Target, an archaeal Mop domain-containing protein: MTVNLEGKTIELEQERFELLENINRASSISSACLHMGISYRTAVNWLKDIERKAGGKPVQSIRGGRNKGLTLLTELGHKLLEAYYSAQSIHRPGFIKSFIELRLSARNILTGHVKHVTEGDVISMVSVDLDGHQEVKSIITTDSLKRLKISPGDPVFIILKATETLLMKR

Starting design, an 85-residue minibinder: SDEFFDALEEIIALAKEARKKDSDELFDEAEERLEELMEEFGGPDYEYEVEFAGEILGSVIRYREIRDMAKGMSPEEREIFLAAQ

This is the structural model for those sequences.
């Protein structure tokens, strides 16, 4: 498959783009491998192939803090996916537009009030009563809890990636 | 790269045993061996391998933090909390 990135023509097999898509969705190479039915060695080799052909790293990992061990796309990785979706949109414009819009703006922003705080030494759990009579739980560091001065009754936002929700038919 | 993945498979097996036994000593060993592996392969030729090992290390640390947090919950909240993770 051939894509154009900043005036450069890049040829990669479709599976390379699918790997980036699955890593972006899951923030995890392991989960991407599981979903695609490929080995970890295969995924590593494909990432090296992408870097060689695109001239930069397609992914990066978070090395410190609470998000240690998440794998995210780089700016180049996101541009590669955009080019991939644009190439597909020539053949399926309605599908790709809806998918791109969902992905680019895909954060759920909910409002509520803190119901309960379970404080641990390192991490704390915050239970939030959402507007609309549902409850959501959030885990943050105890340092963040203290810096933000989160207490029962406080108004808060809950921010969820669209890809972090699951559906099950009732 | 075979040497890296062979070592990593051993460490993953250790981490699985640590989960089964709920053993902080085995978790500590798995984390130390992961950090040592990442340092050993810290050159530019193994950047993706090291990123993958970092993902595994972070998942072990996150599992332990979630486990410790769940100890402060009611049995019903704990079951829901753990299932959501």

The site combined helical residues of the target (I29, S30, Y40, R41, V44, L47, K48 and E51), strand residues (V59, Q60, S61 and T71) and loop residues (S28, K57, P58, K68 and G69). The starting design could not be placed on the target with any certainty. All structures and binding outcomes here were computed, and none was measured.

## Mutant 1: position 51

Changing E to M at position 51, in the binder's third helix, increased predicted affinity over the starting design. The complex now had a well-defined arrangement, with M51 lying against target I29, V59 and Q60. A flexible, uncharged side chain probably suited this largely nonpolar patch better than a carboxylate, which is costly to strip of water. This mutant became the baseline.

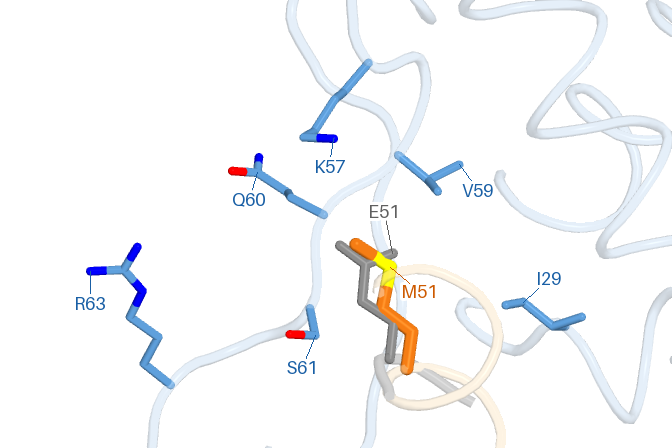
E to M at binder position 51 near target I29, V59 and Q60, with the old side chain gray, the new one orange and target residues blue. Throughout, dashed lines are the polar contacts of just the one model drawn; some don't hold up in repeat predictions, and the text doesn't count them.

## Mutant 2: position 80

With I to L at position 80, in the fourth helix, computed binding was essentially unchanged. Neither residue kept a consistent contact with the target, so exchanging one hydrophobic isomer for another had little to act on. The baseline kept I80.

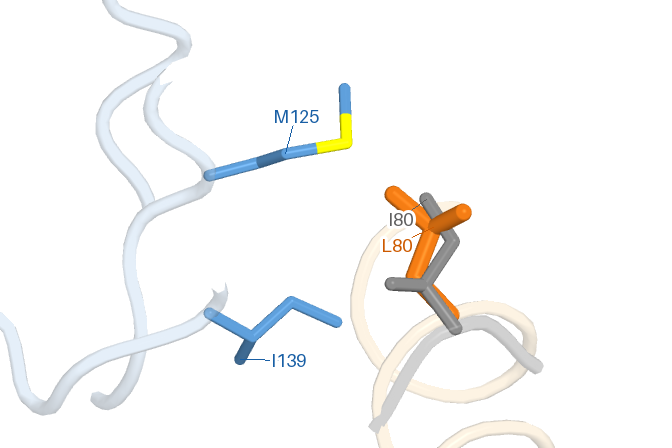
I to L at binder position 80, with the old binder laid onto the new pose and target M125 and I139 drawn.

## Mutant 3: position 49

The mutant carrying E to L at position 49, in the third helix, scored below the baseline. E49 had rested against target V44 and formed a salt bridge with target K48. With leucine, the binder's placement became uncertain. A nonpolar group may have been a poor neighbor for the charged end of that lysine, and the change was dropped.

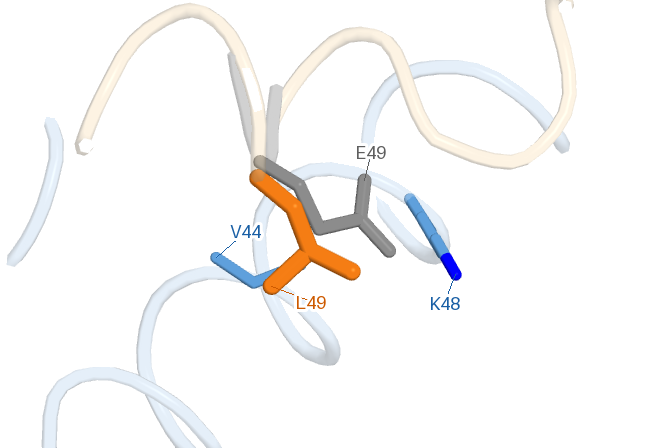
E to L at binder position 49, beside target V44 and K48.

## Mutant 4: position 49

E to S at position 49 left predicted affinity about level. Serine gave up the salt bridge to target K48 and only grazed V44, while binder E47 gained side-chain contact with target K57. The bridge therefore seemed dispensable, and its loss alone was unlikely to explain the leucine result. E49 stayed in the baseline.

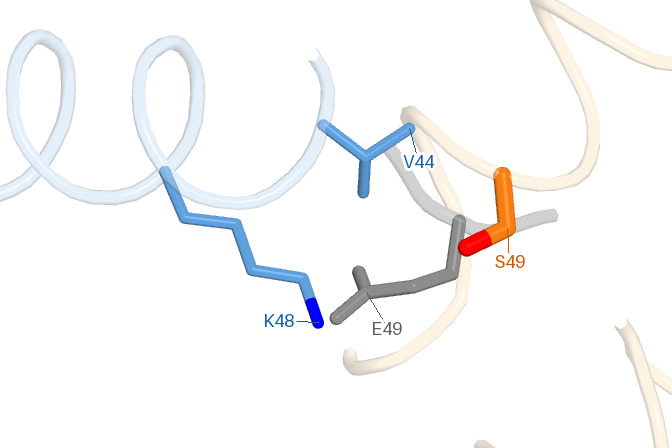
E to S at binder position 49, beside target V44 and K48.

## Mutant 5: position 48

Computed binding went down sharply with Y to G at position 48, in the third helix. The tyrosine had nestled among target V44, L47, K48, E51, P58 and V59, and had hydrogen-bonded to that E51. Without it, no reliable complex emerged. Glycine removed both the broad ring surface and the hydroxyl, and may also have loosened the helix. Y48 was retained.

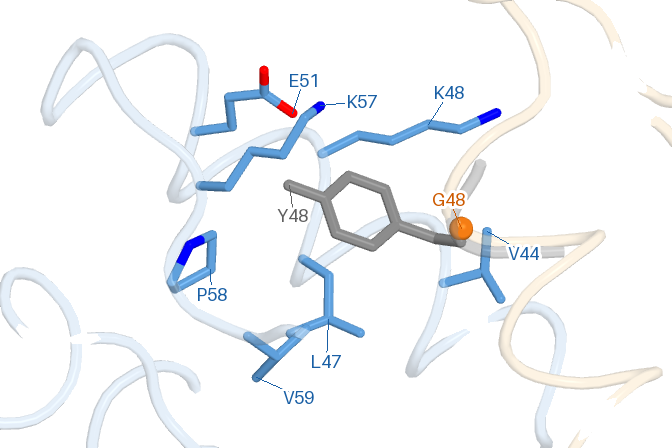
Y to G at binder position 48, with the mutant laid onto the earlier design's pose among target V44, L47, K48, E51, P58 and V59.

## Mutant 6: position 48

After Y to L at position 48, the design was predicted to bind more weakly than the baseline. The drop was smaller than with glycine, but the placement was again uncertain. Leucine supplied hydrophobic bulk, yet lacked the ring's reach and could not hydrogen-bond to target E51. The pocket appeared to want more than a greasy filler, although these mutants did not separate the ring's role from the hydroxyl's. The change was discarded.

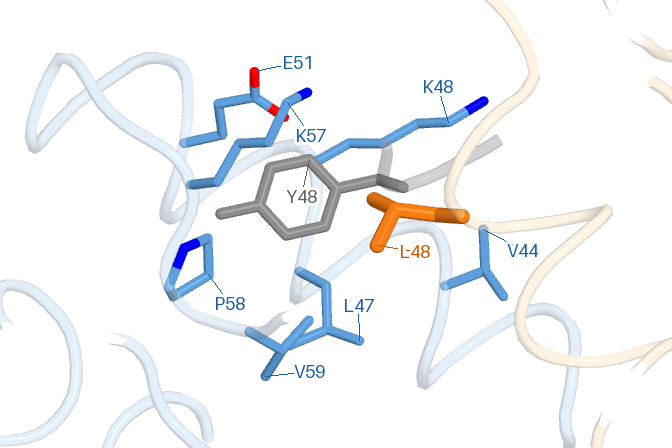
Y to L at binder position 48, among target V44, L47, K48, E51, P58 and V59.

## Mutant 7: position 5

F to L at position 5, in the first helix, scored on a par with the baseline. Phenylalanine had leaned on target Y40, R41 and V44, and leucine kept the first two contacts but no longer reached V44. An aromatic ring thus seemed optional here. With no gain to carry forward, F5 remained.

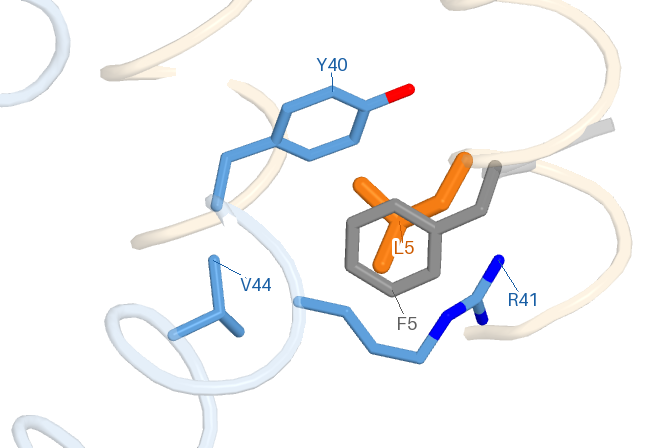
F to L at binder position 5, facing target Y40, R41 and V44.

## Mutant 8: position 49

Predicted affinity decreased with E to V at position 49. The glutamate's contacts with target V44 and K48 gave way to a complex that could not be modelled reliably. Valine is a weak helix former, but leucine is a good one and had also scored lower. Since serine was tolerated, the simpler inference was that this position beside K48 disfavored nonpolar side chains. The baseline kept E49.

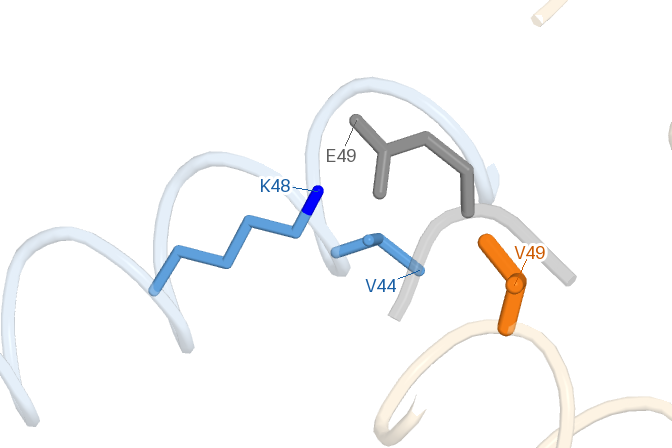
E to V at binder position 49, beside target V44 and K48.

## Mutant 9: position 47

E to R at position 47, in the third helix, made no appreciable difference to computed binding. Glutamate had formed a salt bridge with target K57. Arginine paired with target E51 instead, while lying against K57 and bringing two positive charges close together. With partners of both signs in reach, one pairing seems to have been traded for another. The change was not kept.

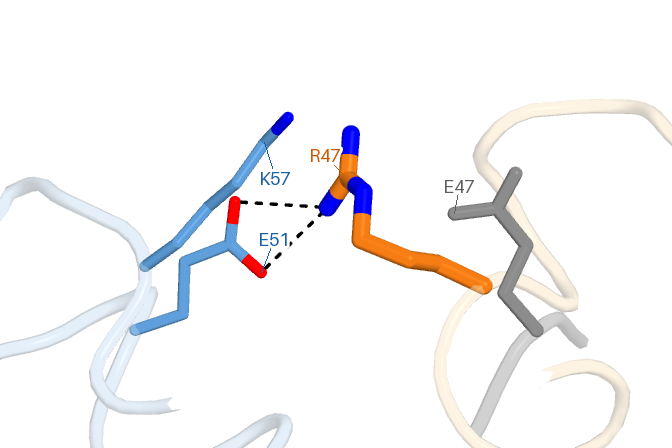
E to R at binder position 47, near target E51 and K57.

## Mutant 10: position 5

The design with F to I at position 5 was predicted to bind more weakly. Where F5 had covered target Y40, R41 and V44, isoleucine left the binder without a dependable placement. Because its isomer leucine had been tolerated, shape was a likelier cause than hydrophobicity. Isoleucine branches next to the backbone, which may have hindered the fit or strained the helix. F5 stayed.

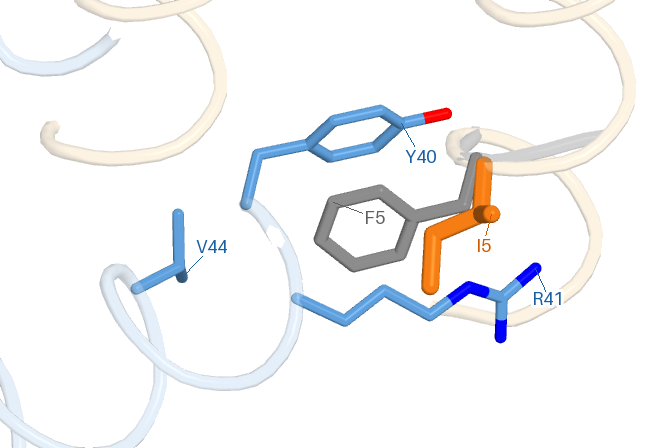
F to I at binder position 5, with the mutant laid onto the earlier design's pose by target Y40, R41 and V44.

## Mutant 11: position 51

Computed binding held roughly steady with M to G at position 51. The methionine's contacts with target I29, V59 and Q60 disappeared, and glycine merely brushed S61 and R63, while binder E47 gained side-chain contact with target K57. This suggested that the first mutant had owed more to removing glutamate than to adding methionine. M51 remained in the baseline.

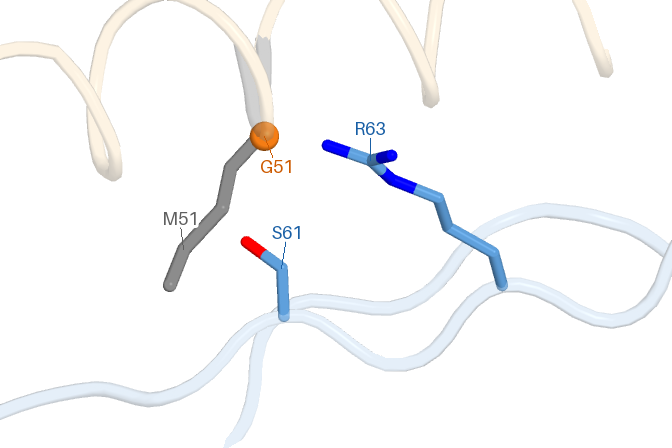
M to G at binder position 51, with the old binder laid onto the new pose and target S61 and R63 drawn.

## Mutant 12: position 55

E to F at position 55, in the third helix, scored far below the baseline. The glutamate had hydrogen-bonded to target S28 and T71 and to the backbone of I29 and S30, while fitting against S28, I29 and G69. With phenylalanine, no trustworthy arrangement was found. A bulky ring could replace none of those hydrogen bonds and probably crowded this polar niche. E55 was retained.

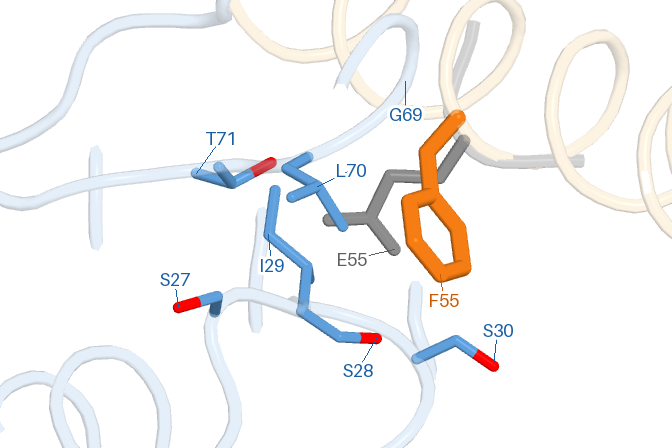
E to F at binder position 55, with the mutant laid onto the earlier design's pose near target S28, I29, S30, G69 and T71.

## Mutant 13: position 9

Computed binding went up with E to D at position 9, in the first helix. Glutamate had made only glancing contact with target R41, whereas aspartate formed a salt bridge with it and a hydrogen bond to target Y40. The charge was the same, so the shorter side chain presumably held its carboxylate in a better spot. This mutant became the baseline, carrying D9 and M51.

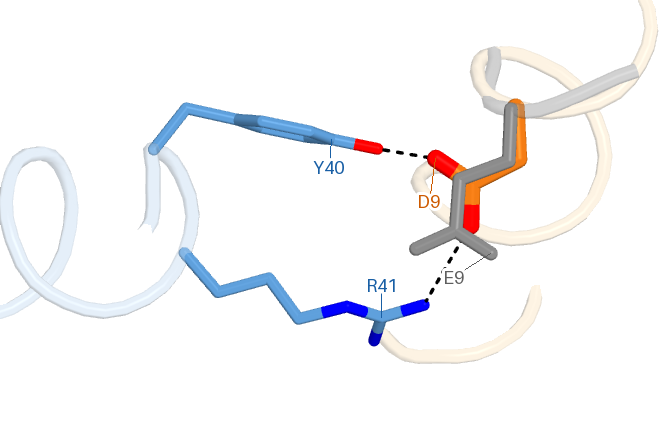
E to D at binder position 9, next to target Y40 and R41.

## Mutant 14: position 51

M to Q at position 51 decreased predicted affinity relative to the new baseline. Methionine had touched target V59 and Q60. Glutamine stayed against Q60 and added a hydrogen bond to its backbone, but lost V59. Lost contact alone was an unconvincing explanation, given that glycine had been tolerated earlier. Together with the original glutamate, the result suggested that a long polar side chain was costly here. M51 was kept.

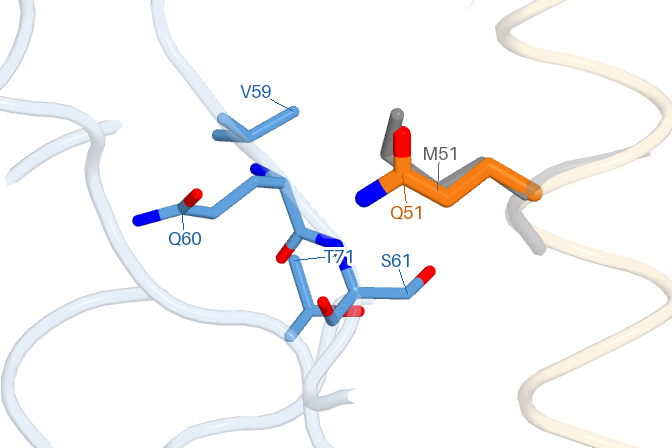
M to Q at binder position 51, near target V59, Q60, S61 and T71.

## Mutant 15: position 52

With F to I at position 52, in the third helix, predicted affinity increased greatly. Phenylalanine had pressed against target I29, S30 and Y40. Isoleucine kept I29 and Y40 but left S30, which gained a hydrogen bond from binder E55. Meanwhile, binder D6 and D9 lost their salt bridges to target R41, and D9 lost its hydrogen bond to Y40. The smaller residue may have let E55 settle more fully into its niche, though the contacts did not clearly account for so large a gain. The change was kept.

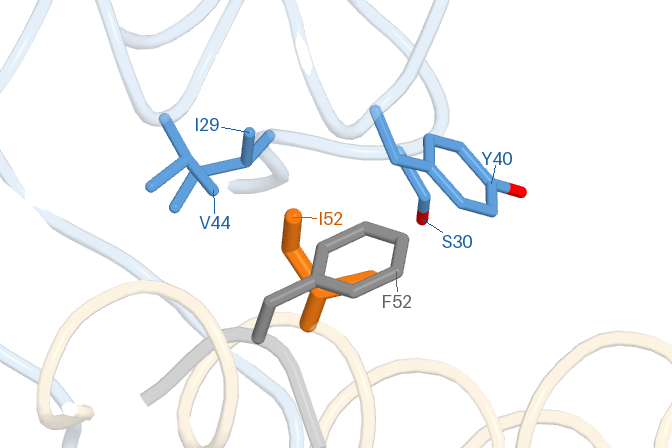
F to I at binder position 52, near target I29, S30, Y40 and V44.

## The final design

Mutant 15 was the best overall, combining E to D at position 9, E to M at position 51 and F to I at position 52. It scored far above the starting design, and its interface was predicted with confidence.

Final sequence: SDEFFDALDEIIALAKEARKKDSDELFDEAEERLEELMEEFGGPDYEYEVMIAGEILGSVIRYREIRDMAKGMSPEEREIFLAAQ

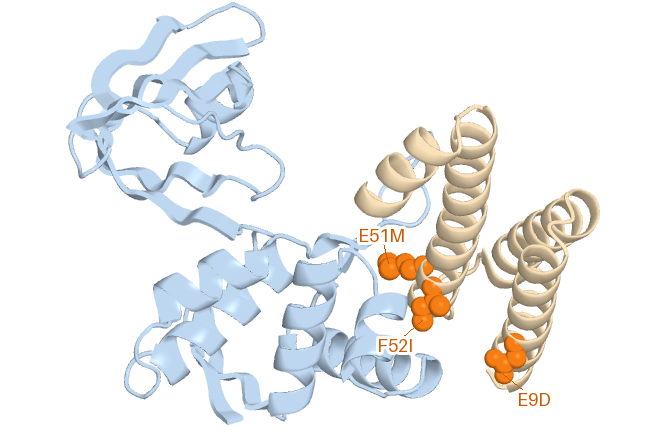
The whole final complex, with the target pale blue, the binder pale orange and the side chains that differ from the start as orange spheres.

## What the target wanted

The predictions favored an interface carried by the binder's third helix. Its clearest anchors were tyrosine at 48, set among target V44, L47, K48 and V59 and hydrogen-bonded to E51, and glutamate at 55, bonded to target S28, S30, T71 and the nearby backbone. Between them, isoleucine was preferred to phenylalanine at 52, against target I29 and Y40, and position 51 took methionine or glycine. Position 49 accepted glutamate or serine, and 47 accepted either charge.

On the first helix, the predictions favored phenylalanine or leucine at 5, against target Y40 and R41. Aspartate was preferred at 9, although its contacts did not persist in the final model. Binder D2 paired with target R41, L8 touched Y40 and the backbone of D45 hydrogen-bonded to K48, but those positions were untested.

The choices to avoid, by these predictions, were smaller residues lacking the ring and hydroxyl at 48, a bulky nonpolar ring at 55, leucine or valine at 49, long polar side chains at 51, and isoleucine at 5.